# A minibinder for bacterial DNA-3-methyladenine glycosylase III

A tryptophan on a loop marks this site on bacterial DNA-3-methyladenine glycosylase III, a DNA repair enzyme. The site also takes in a helical stretch with proline, leucine and two arginines, and an arginine–histidine pair from another helix. All structures and binding outcomes here are computed, with no affinity measurement behind them.

Target sequence: MSQNIEINKLIQFIEGKHDFSLIRSNICFYNNHLGAVLTDIILQAGLNYKTVVLPRVLRVYNNFEEADNLENLIFTINSVGLESFLNWKNHIKLKRFQSVINFLDESSIQTTSELLDYLNDSSNLKYFKSIPGIGDKTIDYFFKLMHVETIAVDRHIINFLNKAEIDYNSYQSAKRIVEFTADMLNVSRRDIDYSIWNYMSGNSFQNVLEF

Starting binder sequence: SRRSSEEDEEALRKAKRLFNELEDALIELVDKHGLLEEDDDDGVSGEVRARIRALEEELIRVAQRIEYLRRR

A model of the two together, with the target as the first chain:
Amino acid sequence: MSQNIEINKLIQFIEGKHDFSLIRSNICFYNNHLGAVLTDIILQAGLNYKTVVLPRVLRVYNNFEEADNLENLIFTINSVGLESFLNWKNHIKLKRFQSVINFLDESSIQTTSELLDYLNDSSNLKYFKSIPGIGDKTIDYFFKLMHVETIAVDRHIINFLNKAEIDYNSYQSAKRIVEFTADMLNVSRRDIDYSIWNYMSGNSFQNVLEF
Amino acid sequence: SRRSSEEDEEALRKAKRLFNELEDALIELVDKHGLLEEDDDDGVSGEVRARIRALEEELIRVAQRIEYLRRR
Repeated sequence: MSQNIEINKLIQFIEGKHDFSLIRSNICFYNNHLGAVLTDIILQAGLNYKTVVLPRVLRVYNNFEEADNLENLIFTINSVGLESFLNWKNHIKLKRFQSVINFLDESSIQTTSELLDYLNDSSNLKYFKSIPGIGDKTIDYFFKLMHVETIAVDRHIINFLNKAEIDYNSYQSAKRIVEFTADMLNVSRRDIDYSIWNYMSGNSFQNVLEF
Repeated sequence: SRRSSEEDEEALRKAKRLFNELEDALIELVDKHGLLEEDDDDGVSGEVRARIRALEEELIRVAQRIEYLRRR
């Protein structure tokens, strides 16, 4: 599979698509709040983001200001209960959230900045991905929240690539095709990721992250 | 000014309560119409969709107000 052929196909698809607009992604204002960031990255998979996930992220940020580090997050969860903290009842995401907390505690990681630094090492990436339900997309999504120029390959990106008849054989190959397309179009990787999401989902969050 | 600070604290408490009420209303609609998962909005009436969008927009507006009051 030649990535250059697929990148050129995607560029031509985007440039010929009259109803697709490249738009600026918003800055994540809660990126230094560990509780809010973990709520976001754990709940976002498979759920209606604007309707289900974002309200919970904002409530955590608003109501649990001190839970911006692991010690206070653990204290808060012990005080109010994890179901109440997330306003969530399904065991799968609750277990995943707790598993991430346990990992951070065992690794002496207290803040989102420390987690970012930890994940810059490839061995550490492997250890973090060993947590059930934590994969490449979750890590790339976390990097996006930390303002790293990256793409998180989700269902919207996959559907967009399929619509453009792009051939890819892995998460990483899909990611590279979109990243290089952004680079060739001279747009930020975060912006093309947001633009694809906005186009495929029909949603807009333009004002929510610009405090 | 001490009086201004107390007024800001009360406004902040009211805004947080409003946010929680709006979130509860949104959760009720999500549960009633089965809108939990990504792309679940098929077959939802335009009236229901408009009400959900209105709640989403108001939640964002209240969150922005909370942040403004917190930073004073």

The 72-residue binder meets the target with two helices and the loop between them. Each variant makes one mutation in the best design so far and is compared with that design.

## Glu38Ala

The interface with the target after Glu38Ala is predicted to be less stable. In the binder's loop, Glu38 forms a salt bridge with the target's Arg155, and both packs against and hydrogen-bonds to its His156. Alanine keeps only the backbone hydrogen bond to the target's Gly46. Losing the carboxylate's hold on this arginine–histidine pair probably explains the drop, and Glu38 stays.

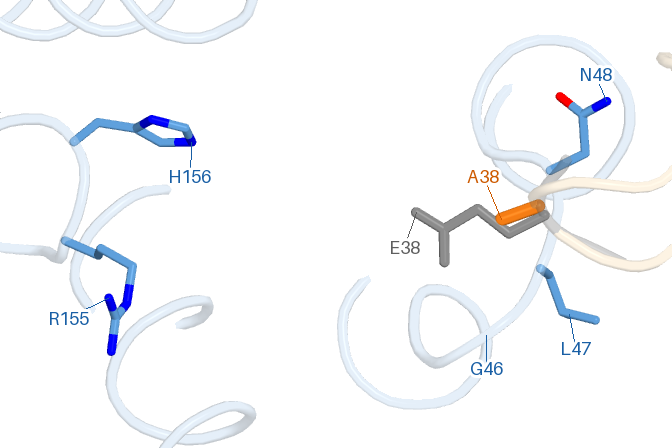
Glu38Ala near the target's Gly46, Arg155 and His156, with the old side chain gray, the new one orange and target residues blue. The close-ups each come from a single predicted structure, whose polar contacts are dashed; only those that persist from model to model count as bonds in the text.

## Arg70Leu

On the prediction, I'd call Arg70Leu a heavy loser for binding the target. Arg70, late in the binder's second helix, hydrogen-bonds to the backbone of the target's Asn62, forms a salt bridge with Glu65 and packs against both. Leucine, shorter and nonpolar, only grazes Tyr61 and Glu65.

The binder's Lys16 picks up a salt bridge to Glu65, while its Glu38 gains packing on Gly46 but loses the hydrogen bond to His156. This polar patch seems to need arginine's reach and charge, so Arg70 is kept.

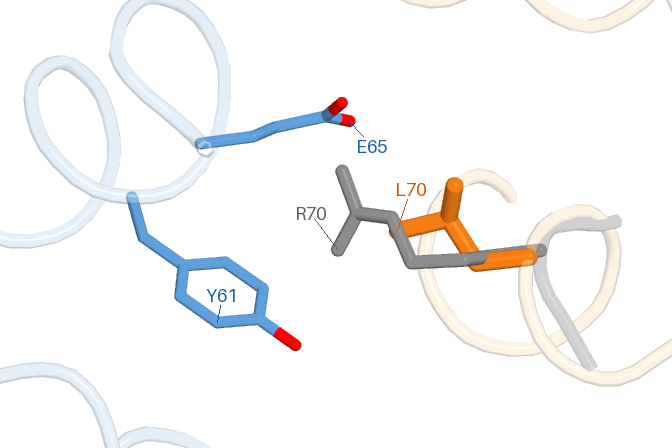
Arg70Leu beside the target's Tyr61 and Glu65, with the old binder laid onto the new pose.

## Glu67His

The Glu67His variant's predicted engagement with the target remains steady. Glu67, on the second helix, hydrogen-bonds to the target's Tyr61 and packs against Tyr61 and Phe211. Histidine retains just the Phe211 contact, and the binder's Arg70 shifts its hydrogen bond from the backbone of Asn62 to that of Tyr61. The bond from Glu67 looks dispensable, but with nothing gained the mutation is not adopted.

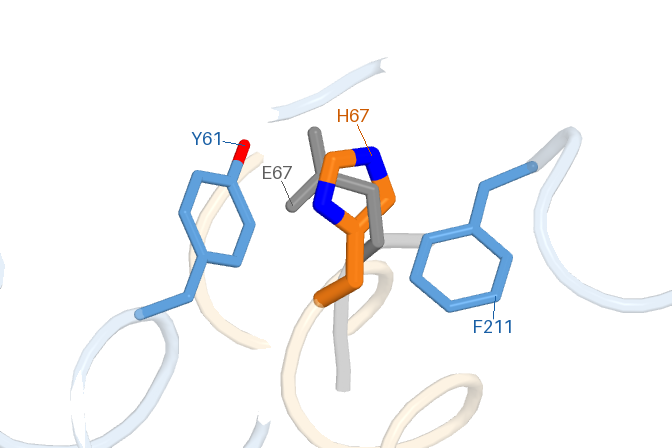
Glu67His with the target's Tyr61 and Phe211.

## Asp39Gly

With Asp39Gly, the binder is expected to bind the target about as tightly. Asp39, in the loop, lies against the target's Arg155 and forms a salt bridge with it, whereas glycine makes no lasting contact. The binder's Phe19 and Ile27 also lose their packing on Pro55 and Arg56, respectively. Neighboring Glu38 still pairs with Arg155, which may make a second acid redundant. Asp39 remains.

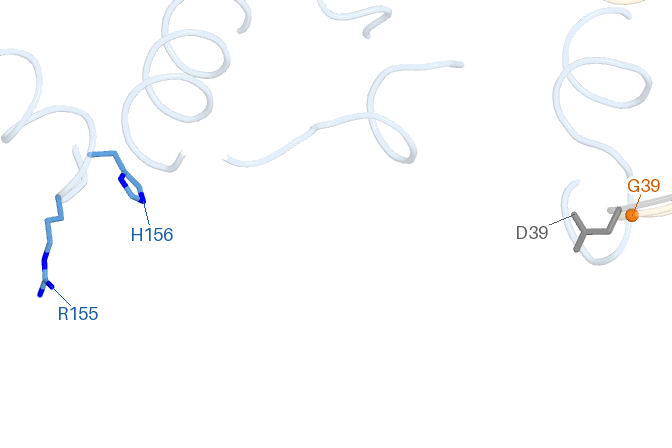
Asp39Gly near the target's Arg155 and His156.

## Glu38Ile

Predicted binding to the target under Glu38Ile is impaired. Isoleucine keeps the backbone bond to the target's Gly46 and packs against Gly46, Leu47 and Arg155, but gives up the salt bridge and the His156 contacts. The binder's Leu35 and Glu37 gain backbone hydrogen bonds to Asn48, while Ile27 comes away from Arg56. The added contacts apparently cannot replace glutamate's polar ones, and the mutation is dropped.

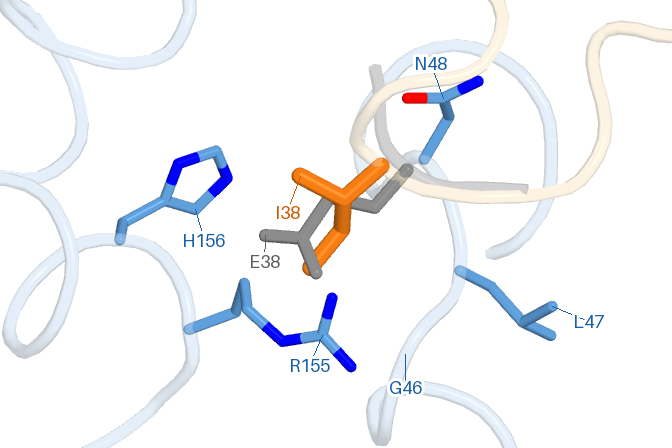
Glu38Ile among the target's Gly46, Leu47, Asn48, Arg155 and His156.

## Phe19Leu

Carrying Phe19Leu, the modelled complex appears as stable as the best design so far. Phe19, on the first helix, rests on the target's Pro55, Leu58 and Arg59; leucine keeps Leu58 and trades the others for Asn62.

Nearby, the binder's Lys16 gains a salt bridge to Glu65 and its Leu59 reaches Leu58, while Leu26 leaves Thr51. Arg70 swaps its backbone bond with Asn62 for one to the side chain and stops packing on Glu65. The shifts seem to balance, suggesting that a nonpolar side chain suffices without a ring. Phe19 is retained.

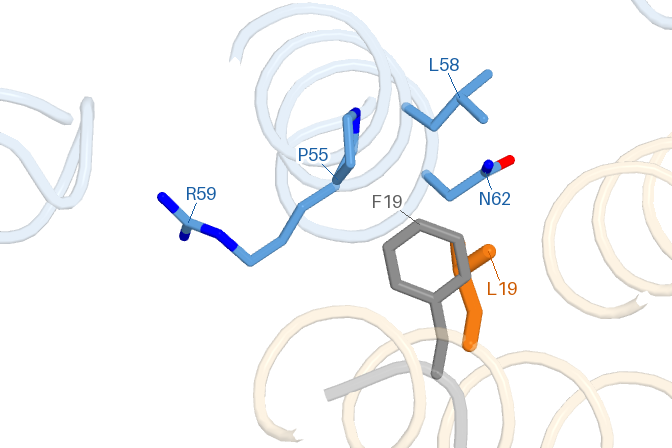
Phe19Leu against the target's Pro55, Leu58, Arg59 and Asn62.

## Leu35Ala

The interface with the target after Leu35Ala is predicted to be far less stable. Both leucine and alanine at this loop position only brush the target's Asn48 and Val52, and the one change elsewhere is a new salt bridge from the binder's Lys16 to Glu65. The contacts do not explain the loss. Leu35 may support the loop's shape from within the binder, and it stays.

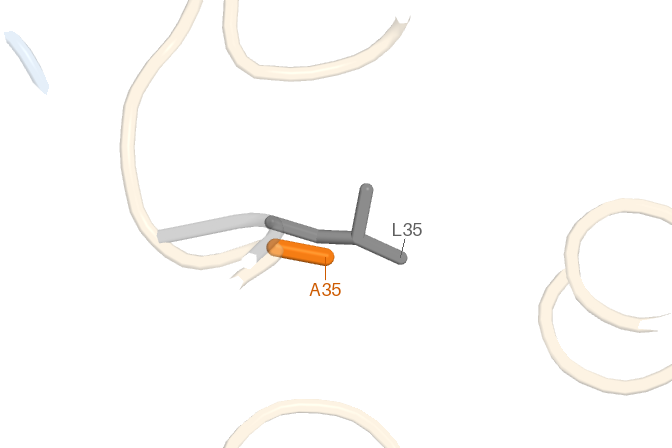
Leu35Ala, with no target residue close enough to be drawn.

## Leu36Ala

I'd call Leu36Ala neutral for predicted binding to the target. Leu36, the next loop residue, packs against the target's Val52 and Trp88, the tryptophan that marks the site. Alanine loses both contacts but keeps the backbone-to-backbone hydrogen bond with Asn48. The main chain may therefore matter more here than the hydrophobic side chain. The design keeps Leu36.

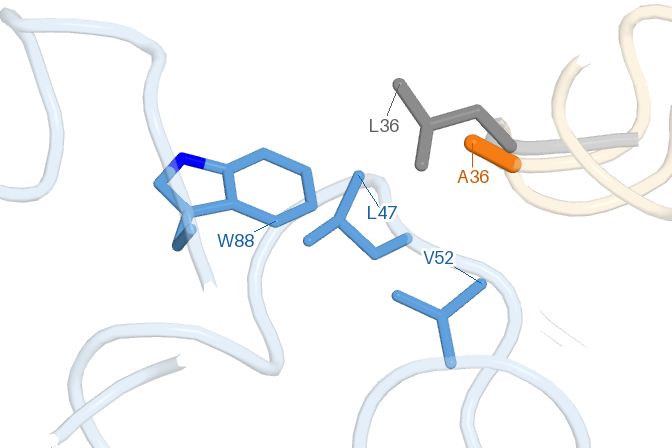
Leu36Ala near the target's Leu47, Val52 and Trp88.

## Glu38Trp

The Glu38Trp variant's engagement with the target likely fades, according to the prediction. Tryptophan lies against the target's Arg155 but loses the salt bridge, the His156 contacts and even the backbone bond to Gly46. Small, branched and aromatic replacements all fall short in this design, which points to glutamate's polar contacts more than to size. Glu38 stays.

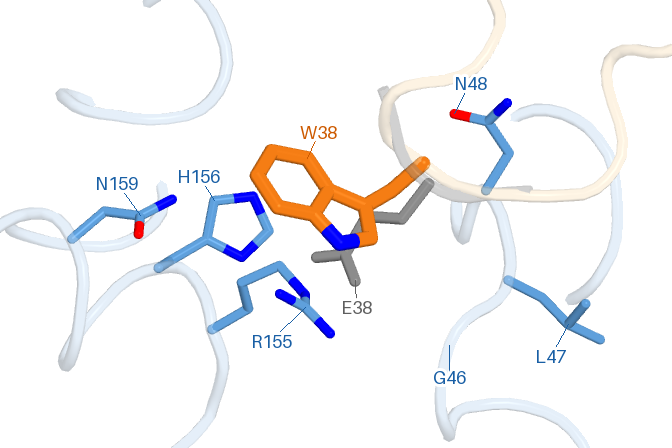
Glu38Trp with the target's Gly46, Leu47, Asn48, Arg155, His156 and Asn159.

## Ile27Gln

With Ile27Gln, the binder is expected to bind the target more tightly. Ile27, on the first helix, merely packs against the target's Arg56, whereas glutamine hydrogen-bonds to it. An amide oxygen can accept a hydrogen bond from arginine's guanidinium group, which plausibly makes it a better neighbor than a hydrocarbon. Gln27 is carried forward.

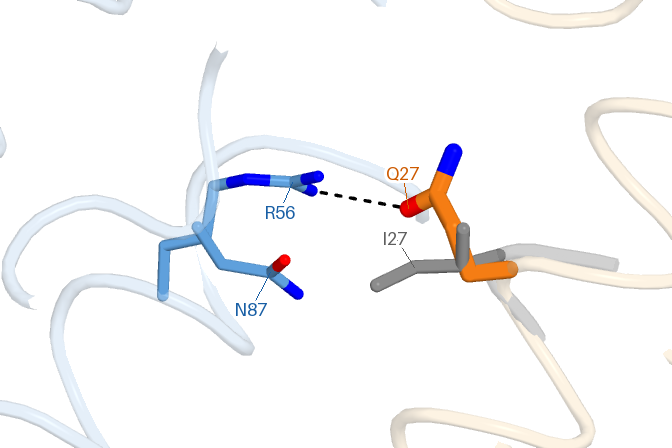
Ile27Gln beside the target's Arg56 and Asn87.

## Glu23Tyr

Predicted binding to the target under Glu23Tyr is improved. Glu23, a helical turn from Gln27, packs against the target's Pro55 and Arg59 and forms a salt bridge with Arg59. Tyrosine gives up the bridge but keeps that packing, extends it to Arg56 and hydrogen-bonds to Asn87.

The binder also gains a salt bridge from Lys16 to Glu65, packing of Leu26 on Pro55 and a hydrogen bond from Gln27 to the backbone of Thr51. An aromatic ring suits proline and arginine surfaces, and may seat the whole helix better. Tyr23 joins Gln27 in the best design so far.

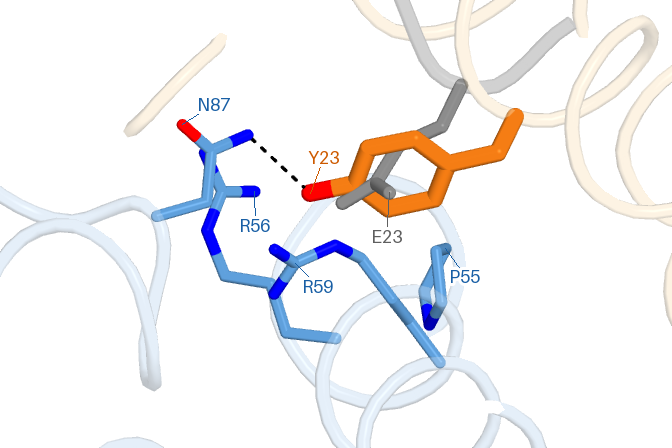
Glu23Tyr among the target's Pro55, Arg56, Arg59 and Asn87.

## Glu67His

Carrying Glu67His, the modelled complex again appears as stable as the best design so far. Glu67 now packs against the target's Phe29, Tyr61 and Phe211. Histidine keeps both phenylalanines and, this time, the hydrogen bond to Tyr61, though not the packing on it.

The binder's Arg70 trades a hydrogen bond to Asn62 for packing, and the Lys16–Glu65 and Gln27–Thr51 links disappear. Either residue seems to suit this aromatic patch, and Glu67 remains.

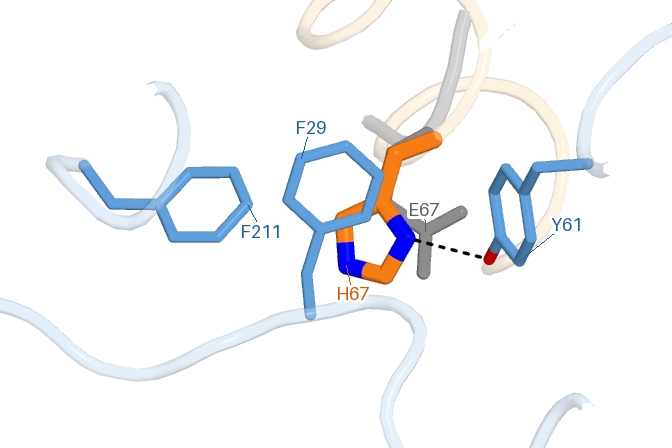
Glu67His with the target's Phe29, Tyr61 and Phe211.

## Glu38Ala

The interface with the target after Glu38Ala is predicted to be about as stable as before. Alanine keeps the backbone bond to the target's Gly46, losing the Arg155 salt bridge and the packing on Gly46 and Leu47.

The same mutation is costly in the starting design, but here Glu38 has no His156 contacts to lose. That difference, or firmer support from the first helix, may explain the tolerance. The mutation is not adopted.

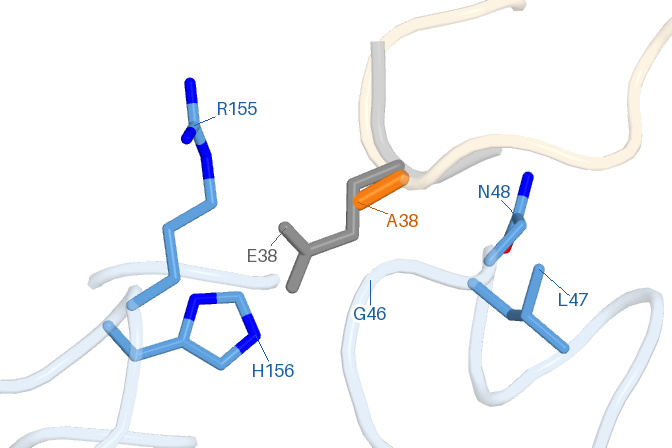
Glu38Ala near the target's Gly46, Leu47, Asn48, Arg155 and His156.

## Leu36Glu

Going by the prediction, I'd call Leu36Glu neutral for binding the target. Glutamate loses leucine's contact with the target's Val52 but still lies against Trp88 and keeps the backbone bond to Asn48. As with alanine, the result suggests that side-chain identity matters little here. Leu36 stays.

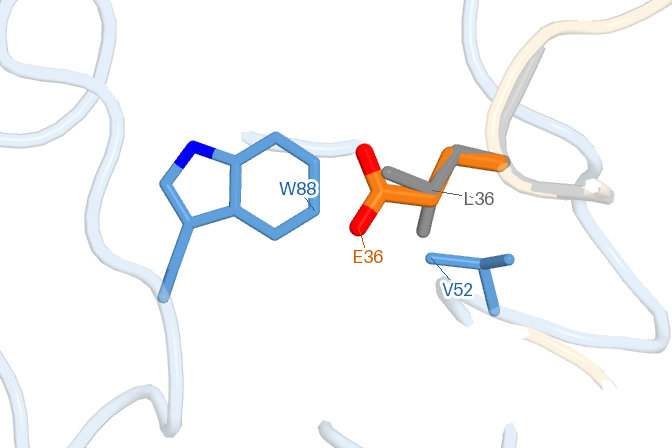
Leu36Glu beside the target's Val52 and Trp88.

## Ile60Val

The Ile60Val variant's predicted engagement with the target holds steady. Ile60, on the second helix, packs against the target's Leu54 and Val208. Valine, one carbon smaller, reaches only Val208, so the Leu54 contact appears to add little. Ile60 is kept.

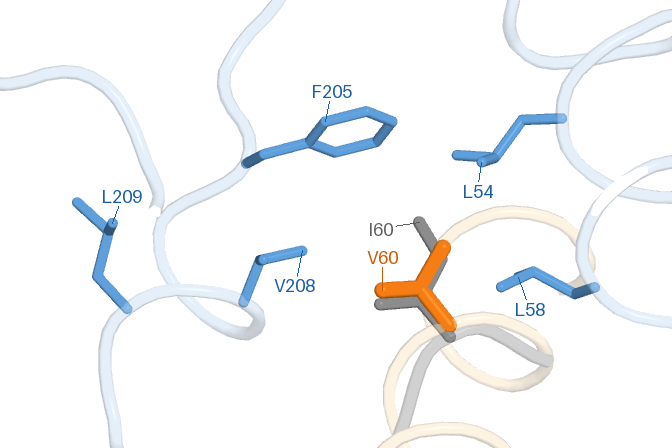
Ile60Val among the target's Leu54, Leu58, Phe205, Val208 and Leu209.

## What this target wants from a binder

The best design overall carries Glu23Tyr and Ile27Gln. It is predicted to bind far better than the starting design, with a confidently modelled interface.

Final binder sequence: SRRSSEEDEEALRKAKRLFNELYDALQELVDKHGLLEEDDDDGVSGEVRARIRALEEELIRVAQRIEYLRRR

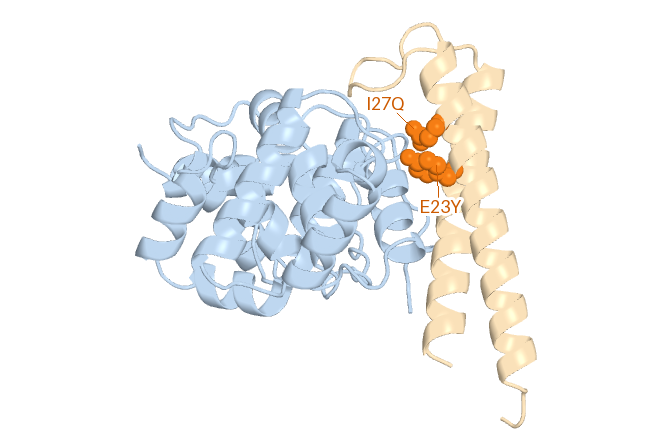
The final complex, with the target pale blue, the binder pale orange and the side chains at positions 23 and 27 as orange spheres.

On the binder's first helix, the predictions favor tyrosine at 23, covering the target's Pro55, Arg56 and Arg59 and bonding to Asn87. They also favor a hydrogen-bonding amide at 27, facing Arg56, and accept either phenylalanine or leucine at 19.

On the second helix, they favor arginine at 70, against the target's Asn62 and Glu65. Position 60 accepts isoleucine or valine, and position 67 glutamate or histidine.

In the loop, they favor keeping Leu35 and the backbone bonds to the target's Gly46 and Asn48. Glutamate is the safest choice at 38, facing Arg155, although alanine is tolerated once Tyr23 and Gln27 are present. Positions 36 and 39 tolerate the replacements tried.

The predictions argue most strongly against shrinking Leu35 to alanine or replacing Arg70 with leucine. They also disfavor bulky hydrophobic residues at 38, at least in the starting design.